User: The target is UPF0235 protein F2790_03570 from Actinomycetes, possibly just one domain of it, and the binder is a nanobody.

Target sequence: MPRTSLLTTNPESLGTSPASAVRITVHVHPGSKSPGVGGSYDGQLIVRVRERAVDGSATDAVTASLATAFSVTQRSVVCIRGAISRTKTFEIEGDDITLGAALAQLLQ

Starting design: QVQLQESGGGLVQPGGSLRLSCAASGFTSSRNEMGWFRQAPGKEREFVAASASFDGSTNYADSVKGRFTISTDNAKNTVYLQMNSLNSGDTAVYYCAANRFLTPVTTDPEDYDYWGQGTQVTVSS

Predicted structure:
Amino acid sequence: MPRTSLLTTNPESLGTSPASAVRITVHVHPGSKSPGVGGSYDGQLIVRVRERAVDGSATDAVTASLATAFSVTQRSVVCIRGAISRTKTFEIEGDDITLGAALAQLLQ
Amino acid sequence: QVQLQESGGGLVQPGGSLRLSCAASGFTSSRNEMGWFRQAPGKEREFVAASASFDGSTNYADSVKGRFTISTDNAKNTVYLQMNSLNSGDTAVYYCAANRFLTPVTTDPEDYDYWGQGTQVTVSS
């Protein structure tokens, strides 16, 4: 069991490690009247949220939006970097082929 | 258990070529980028090249563009680095690495979760 210096794998996750997980970096647009997930900015998936700051409440909103957009549970989506930044990195549990296909659609 | 195994390193004269291979095993379905870093004595590990399985994109360090080519054989879970026109600045231990990023392709070693043992490349003058 790795003790994590790893960002990662939820070392304190109990019973099971994720069978697979992928990482994405997103660009957050706070204070949006039309929240949603889609489009790209500098290679990053755009996530628009109603929350005006890019702090913890925005991170929670982005987590929920990503879970919906990738059709996974919220527990499968964890912010691993950028909690107070417009550029946030998430780890998402799931099948990498399925998640990659969803991402390709969302980036259009 | 993920393992990465490099091969193909060795001693070569300036201007020569080598081909490195890295075989990956133990991945279930989370294998998104594979690439190469290198470390010369007394220096920090630096990015060389990476290829992403998501879209086939590649990235190269400026110091190797035009001379090195990364390629993959996904059926064998193997990544290759063809190194041409080698010079003394290419002398280093070369490490294969892998991560779980879909996009964008990352060059930061801290983003790579899995590492091989390294293979020595020496360009003698």

How does this design sit?

Model: The structures and binding effects discussed here are computed, not measured. Numbering is sequential along each chain, rather than following an antibody scheme.

The binder's CDR3 loop lies along a target strand, with Arg100 and Leu102 forming backbone hydrogen bonds to target Arg23. Binder Leu102, Thr103 and the CDR2 residue Phe54 rest against a target helix around Leu103. Binder Asp111 and Asp113 form salt bridges with target Arg81 and Arg23, respectively, while CDR1 hydrogen-bonds to target Ser20 and Ala21.

User: What does p.Pro104Ile do in CDR3?

Model: Binder Pro104 only grazes target Thr25, yet replacing it is predicted to impair binding. The candidate has no reliable pose. Proline restricts the backbone, so it may help shape the loop.

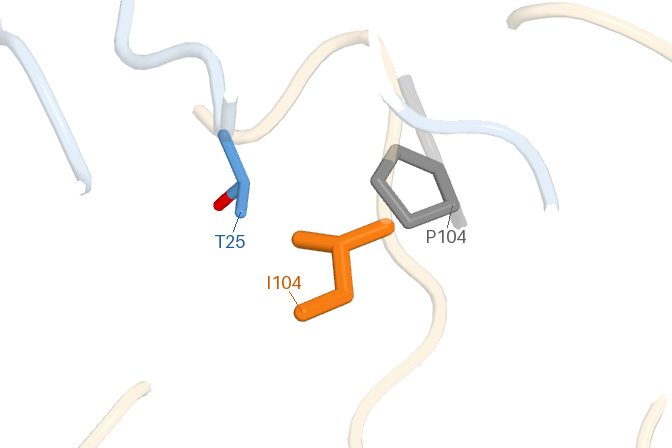
The p.Pro104Ile change near target Thr25, with the old side chain gray, the new one orange and target residues blue. In every panel, a dashed line is a polar contact in that particular model; some don't hold up in repeat predictions, and the text doesn't count them.

User: And p.Pro104Arg, at that same light contact with target Thr25?

Model: This too is predicted to impair binding, and the pose is again uncertain. Since greasy and charged replacements both fare worse, losing the proline ring is a plausible common cause.

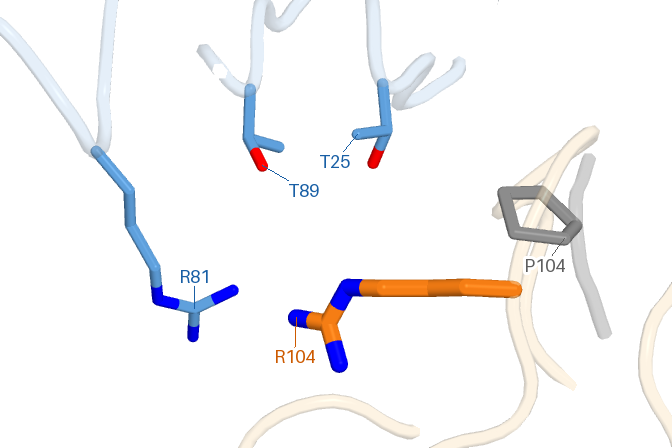
The p.Pro104Arg change with target Thr25, Arg81 and Thr89.

User: What about p.Ser29Gly in CDR1?

Model: Binder Ser29 hydrogen-bonds to target Ser20. Glycine is predicted to impair binding, with no dependable placement on the target. It removes the hydroxyl and loosens the backbone, and either could matter.

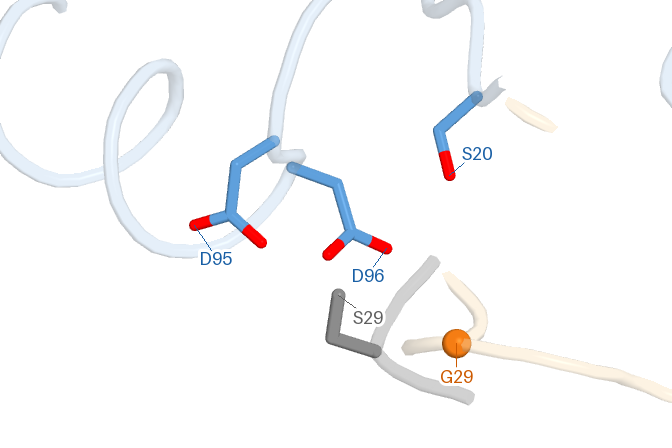
The p.Ser29Gly change with target Ser20, Asp95 and Asp96.

User: How does p.Phe101Ile fare?

Model: Binder Phe101 lies against target Arg23 and Thr89. The change is predicted to impair binding and leaves the pose unresolved. Isoleucine is hydrophobic too, but perhaps cannot stand in for a broad, flat ring.

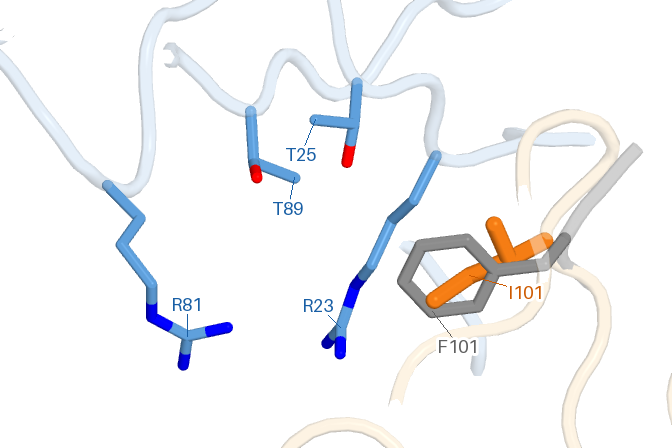
The p.Phe101Ile change with target Arg23, Thr25, Arg81 and Thr89.

User: What happens with p.Thr103Phe?

Model: Binder Thr103 touches target Leu103. Phenylalanine is predicted to improve binding, so this candidate becomes the baseline. The ring covers target Leu103 and Leu107, and the residue's backbone pairs with target Arg23 and Thr25.

The pose also shifts. Binder Phe101 leaves its old packing site for target Val22, and takes over Arg100's backbone bond to target Arg23. Binder Phe54 now reaches target Leu107. The larger side chain probably fills the hydrophobic surface better and favors a new alignment along the strand.

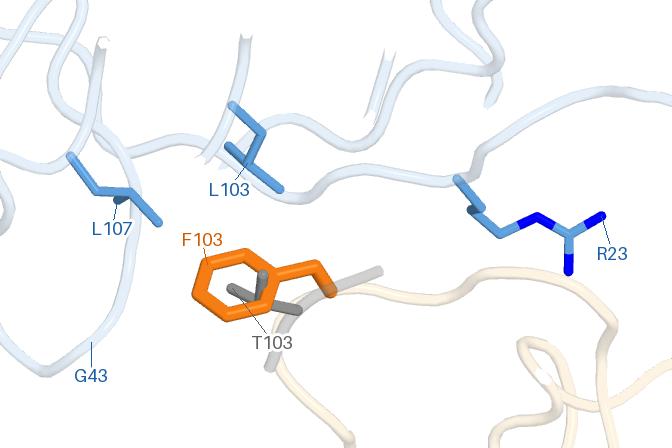
The p.Thr103Phe change with target Arg23, Gly43, Leu103 and Leu107.

User: Does p.Asp111Glu make a difference?

Model: Binder Asp111 has a salt bridge to target Arg81 and a backbone hydrogen bond to target Arg23. Predicted binding is about the same, and the baseline stands. Glutamate keeps both and adds a salt bridge to Arg23, so either acid seems to serve.

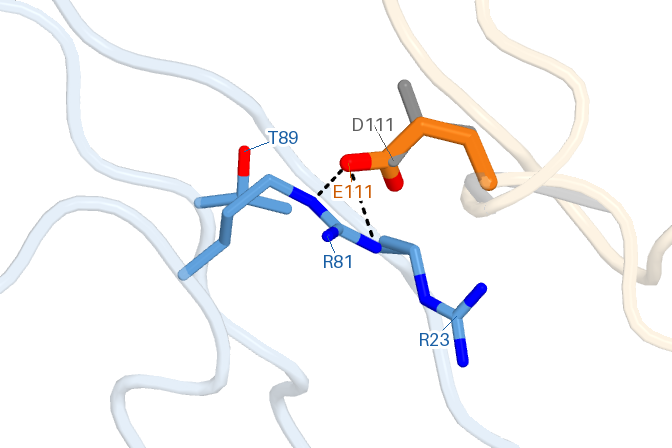
The p.Asp111Glu change with target Arg23, Arg81 and Thr89, the old binder laid onto the new pose.

User: And p.Arg100Pro?

Model: Binder Arg100 now just brushes target Ala19, Ser20 and Ala21. The change is predicted to leave binding essentially unchanged and is not kept. Proline makes no lasting contact, though binder Ser30 gains a backbone hydrogen bond to target Asp96. The arginine apparently contributes little in this pose.

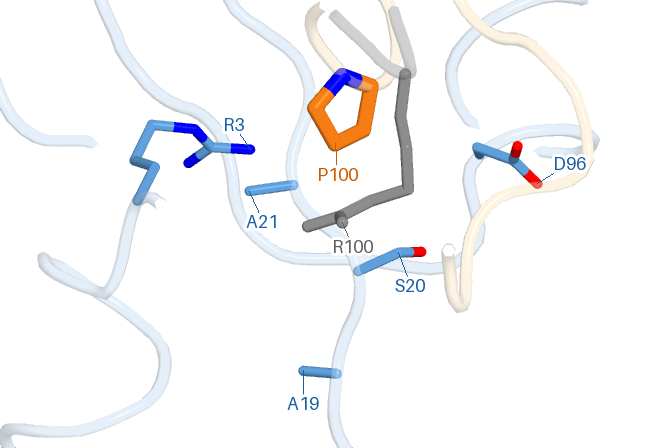
The p.Arg100Pro change with target Ala19, Ser20, Ala21 and Asp96.

User: What does p.Glu110Arg do?

Model: Binder Glu110 has only a glancing contact with target Arg23. Reversing its charge is predicted to improve binding, and Arg110 joins the baseline. It packs against target Arg81, while binder Asp111 gains packing on target Arg23. Arginines can stack, but their like charges also repel, so the contacts do not fully explain the gain.

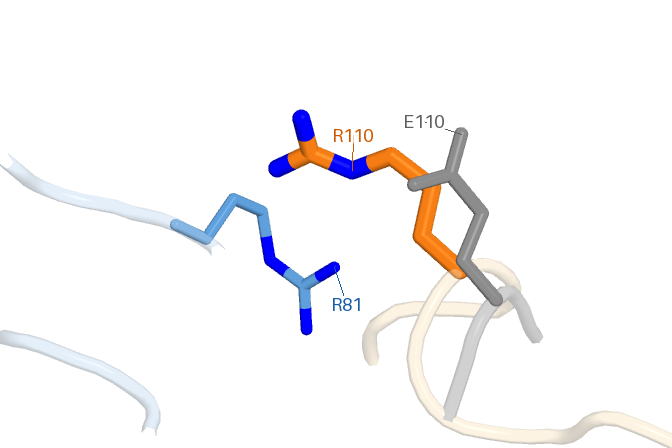
The p.Glu110Arg change beside target Arg81.

User: What about p.Phe101Thr?

Model: In the baseline, binder Phe101 nestles against target Val22, Gly100 and Leu103, with a backbone bond to target Arg23. Threonine is predicted to impair binding. Of those contacts it retains only Val22, although binder Pro104 picks up target Gly43. It is probably too small to span strand and helix.

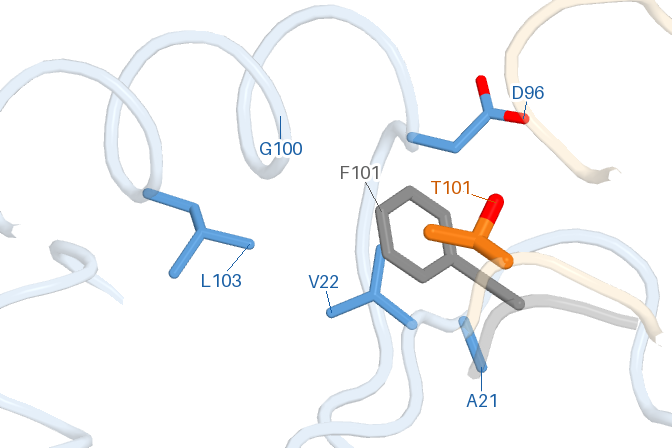
The p.Phe101Thr change with target Val22, Gly100 and Leu103.

User: How does p.Phe54Ile turn out?

Model: Binder Phe54 covers Gly100, Leu103, Ala104 and Leu107 on the target helix. The change is predicted to impair binding. The pose moves, and isoleucine reaches only Leu103 and Ala104. The small glycine and alanine likely leave a shallow surface that a flat ring covers better.

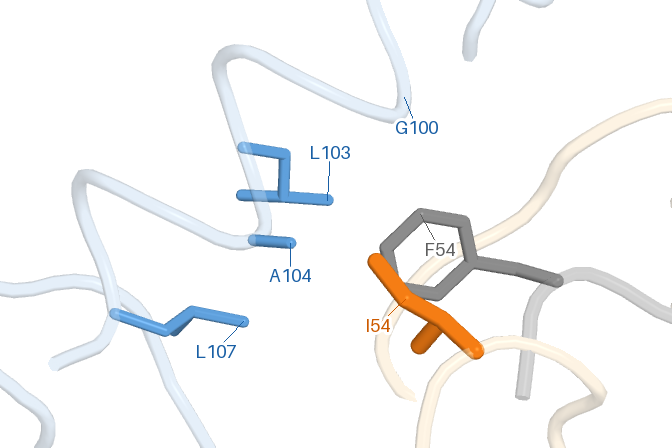
The p.Phe54Ile change with target Gly100, Leu103, Ala104 and Leu107.

User: And p.Phe101His, where the phenylalanine sits between target Val22 and the helix?

Model: Histidine is predicted to impair binding. In a shifted pose it lies on target Arg23 and Ile24 and hydrogen-bonds to Thr25. Binder Leu102 takes over the contact with target Val22 and pairs with Arg23, while binder Phe103 loses its bond to Arg23 and Phe54 slips off target Leu107. A smaller, more polar ring seems a poor match for the hydrophobic site.

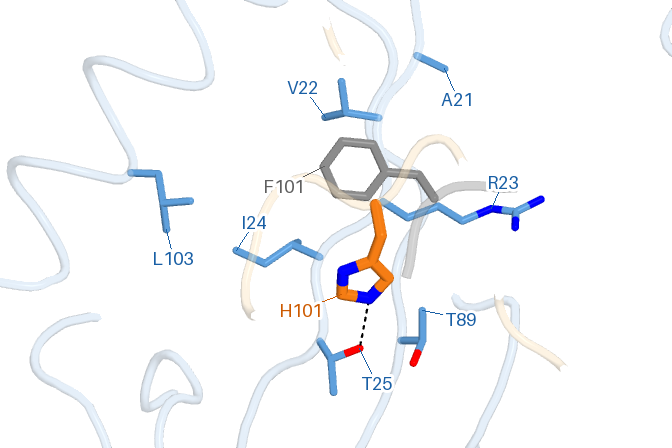
The p.Phe101His change with target Val22, Arg23, Ile24, Thr25 and Leu103.

User: What does p.Phe103Thr do?

Model: Binder Phe103 packs against target Leu103 and Leu107 and pairs with the backbone of target Arg23 and Thr25. Restoring threonine is predicted to impair binding. It makes just a hydrogen bond to the Arg23 backbone, and the pose shifts, moving binder Phe101 off the helix toward target Ala21 and Arg23. This supports the idea that the ring at 103 holds the loop in register.

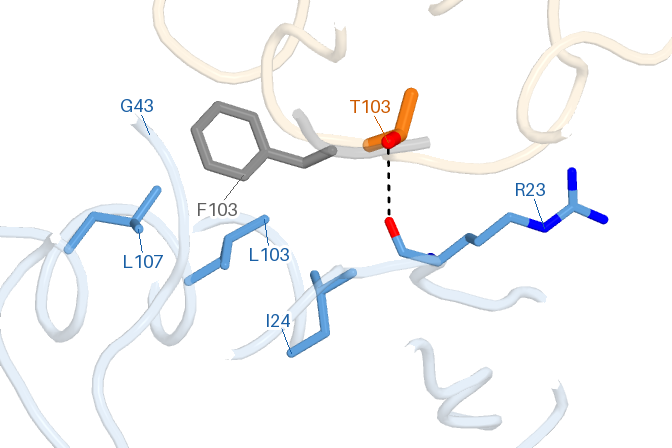
The p.Phe103Thr change with target Arg23, Ile24, Leu103 and Leu107.

User: What about p.Phe101Asp, at the site formed by target Val22, Gly100 and Leu103?

Model: It is predicted to impair binding severely, and no trustworthy pose emerges. Aspartate removes the ring and would put a charge on a nonpolar surface, which probably explains the size of the loss.

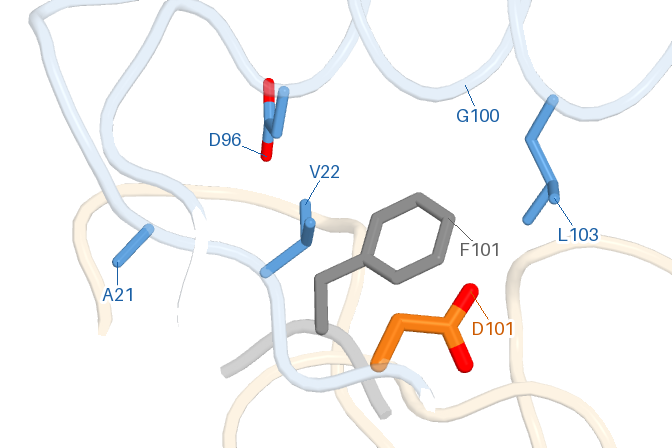
The p.Phe101Asp change with target Val22, Gly100 and Leu103, the variant laid onto the earlier design's pose.

User: How does p.Asp108Glu fare?

Model: Binder Asp108 forms a salt bridge with target Arg81. Predicted binding hardly changes, so the baseline stays. The pose shifts, glutamate finds no steady partner, and binder Asp111 stops packing on target Arg23. This salt bridge appears dispensable.

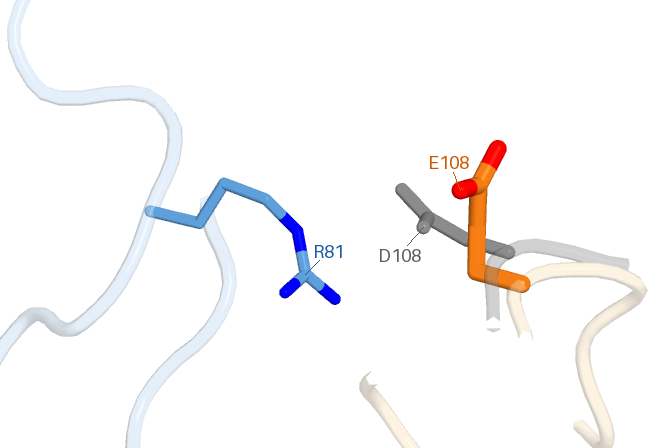
The p.Asp108Glu change near target Arg81.

User: And p.Leu102Phe?

Model: Binder Leu102 rests on target Arg23. Phenylalanine is predicted to improve binding and is carried forward. It contacts both Arg23 and Thr89 on the target, the site binder Phe101 occupies in the starting design. An aromatic face against the arginine plausibly outweighs what is lost: binder Asp108's salt bridge and Asp111's contacts with target Arg23.

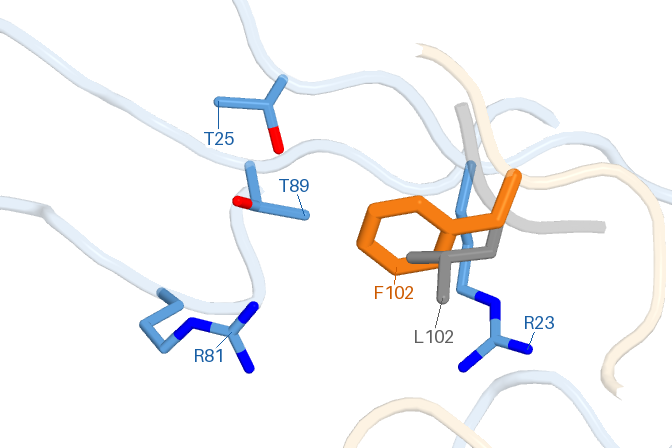
The p.Leu102Phe change with target Arg23, Thr25, Arg81 and Thr89.

User: What happens with p.Asp113Glu?

Model: Binder Asp113 is salt-bridged to target Arg23. The change is predicted to be roughly neutral for binding and is not adopted. Glutamate holds no stable contact, suggesting that this bridge adds little.

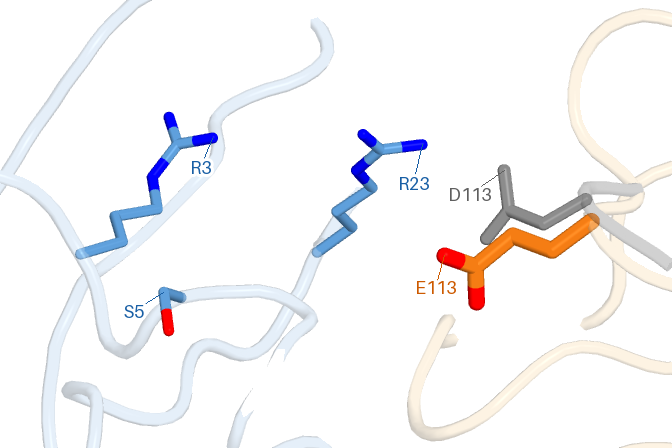
The p.Asp113Glu change with target Arg3, Ser5 and Arg23.

User: Which design comes out best overall?

Model: It is the one carrying p.Leu102Phe, p.Thr103Phe and p.Glu110Arg. Together they are predicted to improve binding greatly over the start, though confidence in the modelled interface is only moderate.

Final design: QVQLQESGGGLVQPGGSLRLSCAASGFTSSRNEMGWFRQAPGKEREFVAASASFDGSTNYADSVKGRFTISTDNAKNTVYLQMNSLNSGDTAVYYCAANRFFFPVTTDPRDYDYWGQGTQVTVSS

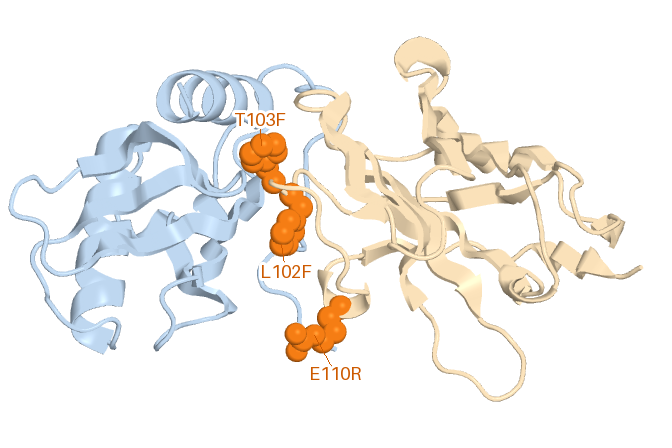
The whole final complex, with the target pale blue, the binder pale orange and side chains that differ from the start as orange spheres.

User: So what does this target want from a binder?

Model: The predictions favor a CDR3 that pairs its backbone with target Arg23 and Thr25 and carries a run of phenylalanines. Binder Phe101 and Phe103, joined by Phe54, cover the hydrophobic surface from target Val22 to the helix at Gly100 through Leu107. Binder Phe102 lies on target Arg23 and Thr89.

They also favor keeping binder Pro104 and Ser29, which in the final model contact target Gln44 and Asp96, respectively, although both are tested only in the starting design. Arginine is preferred to glutamate at binder position 110, for unclear reasons, while aspartate and glutamate fare alike at 108, 111 and 113. What they disfavor is trading the binder's phenylalanines for smaller or more polar side chains, above all an acid at position 101.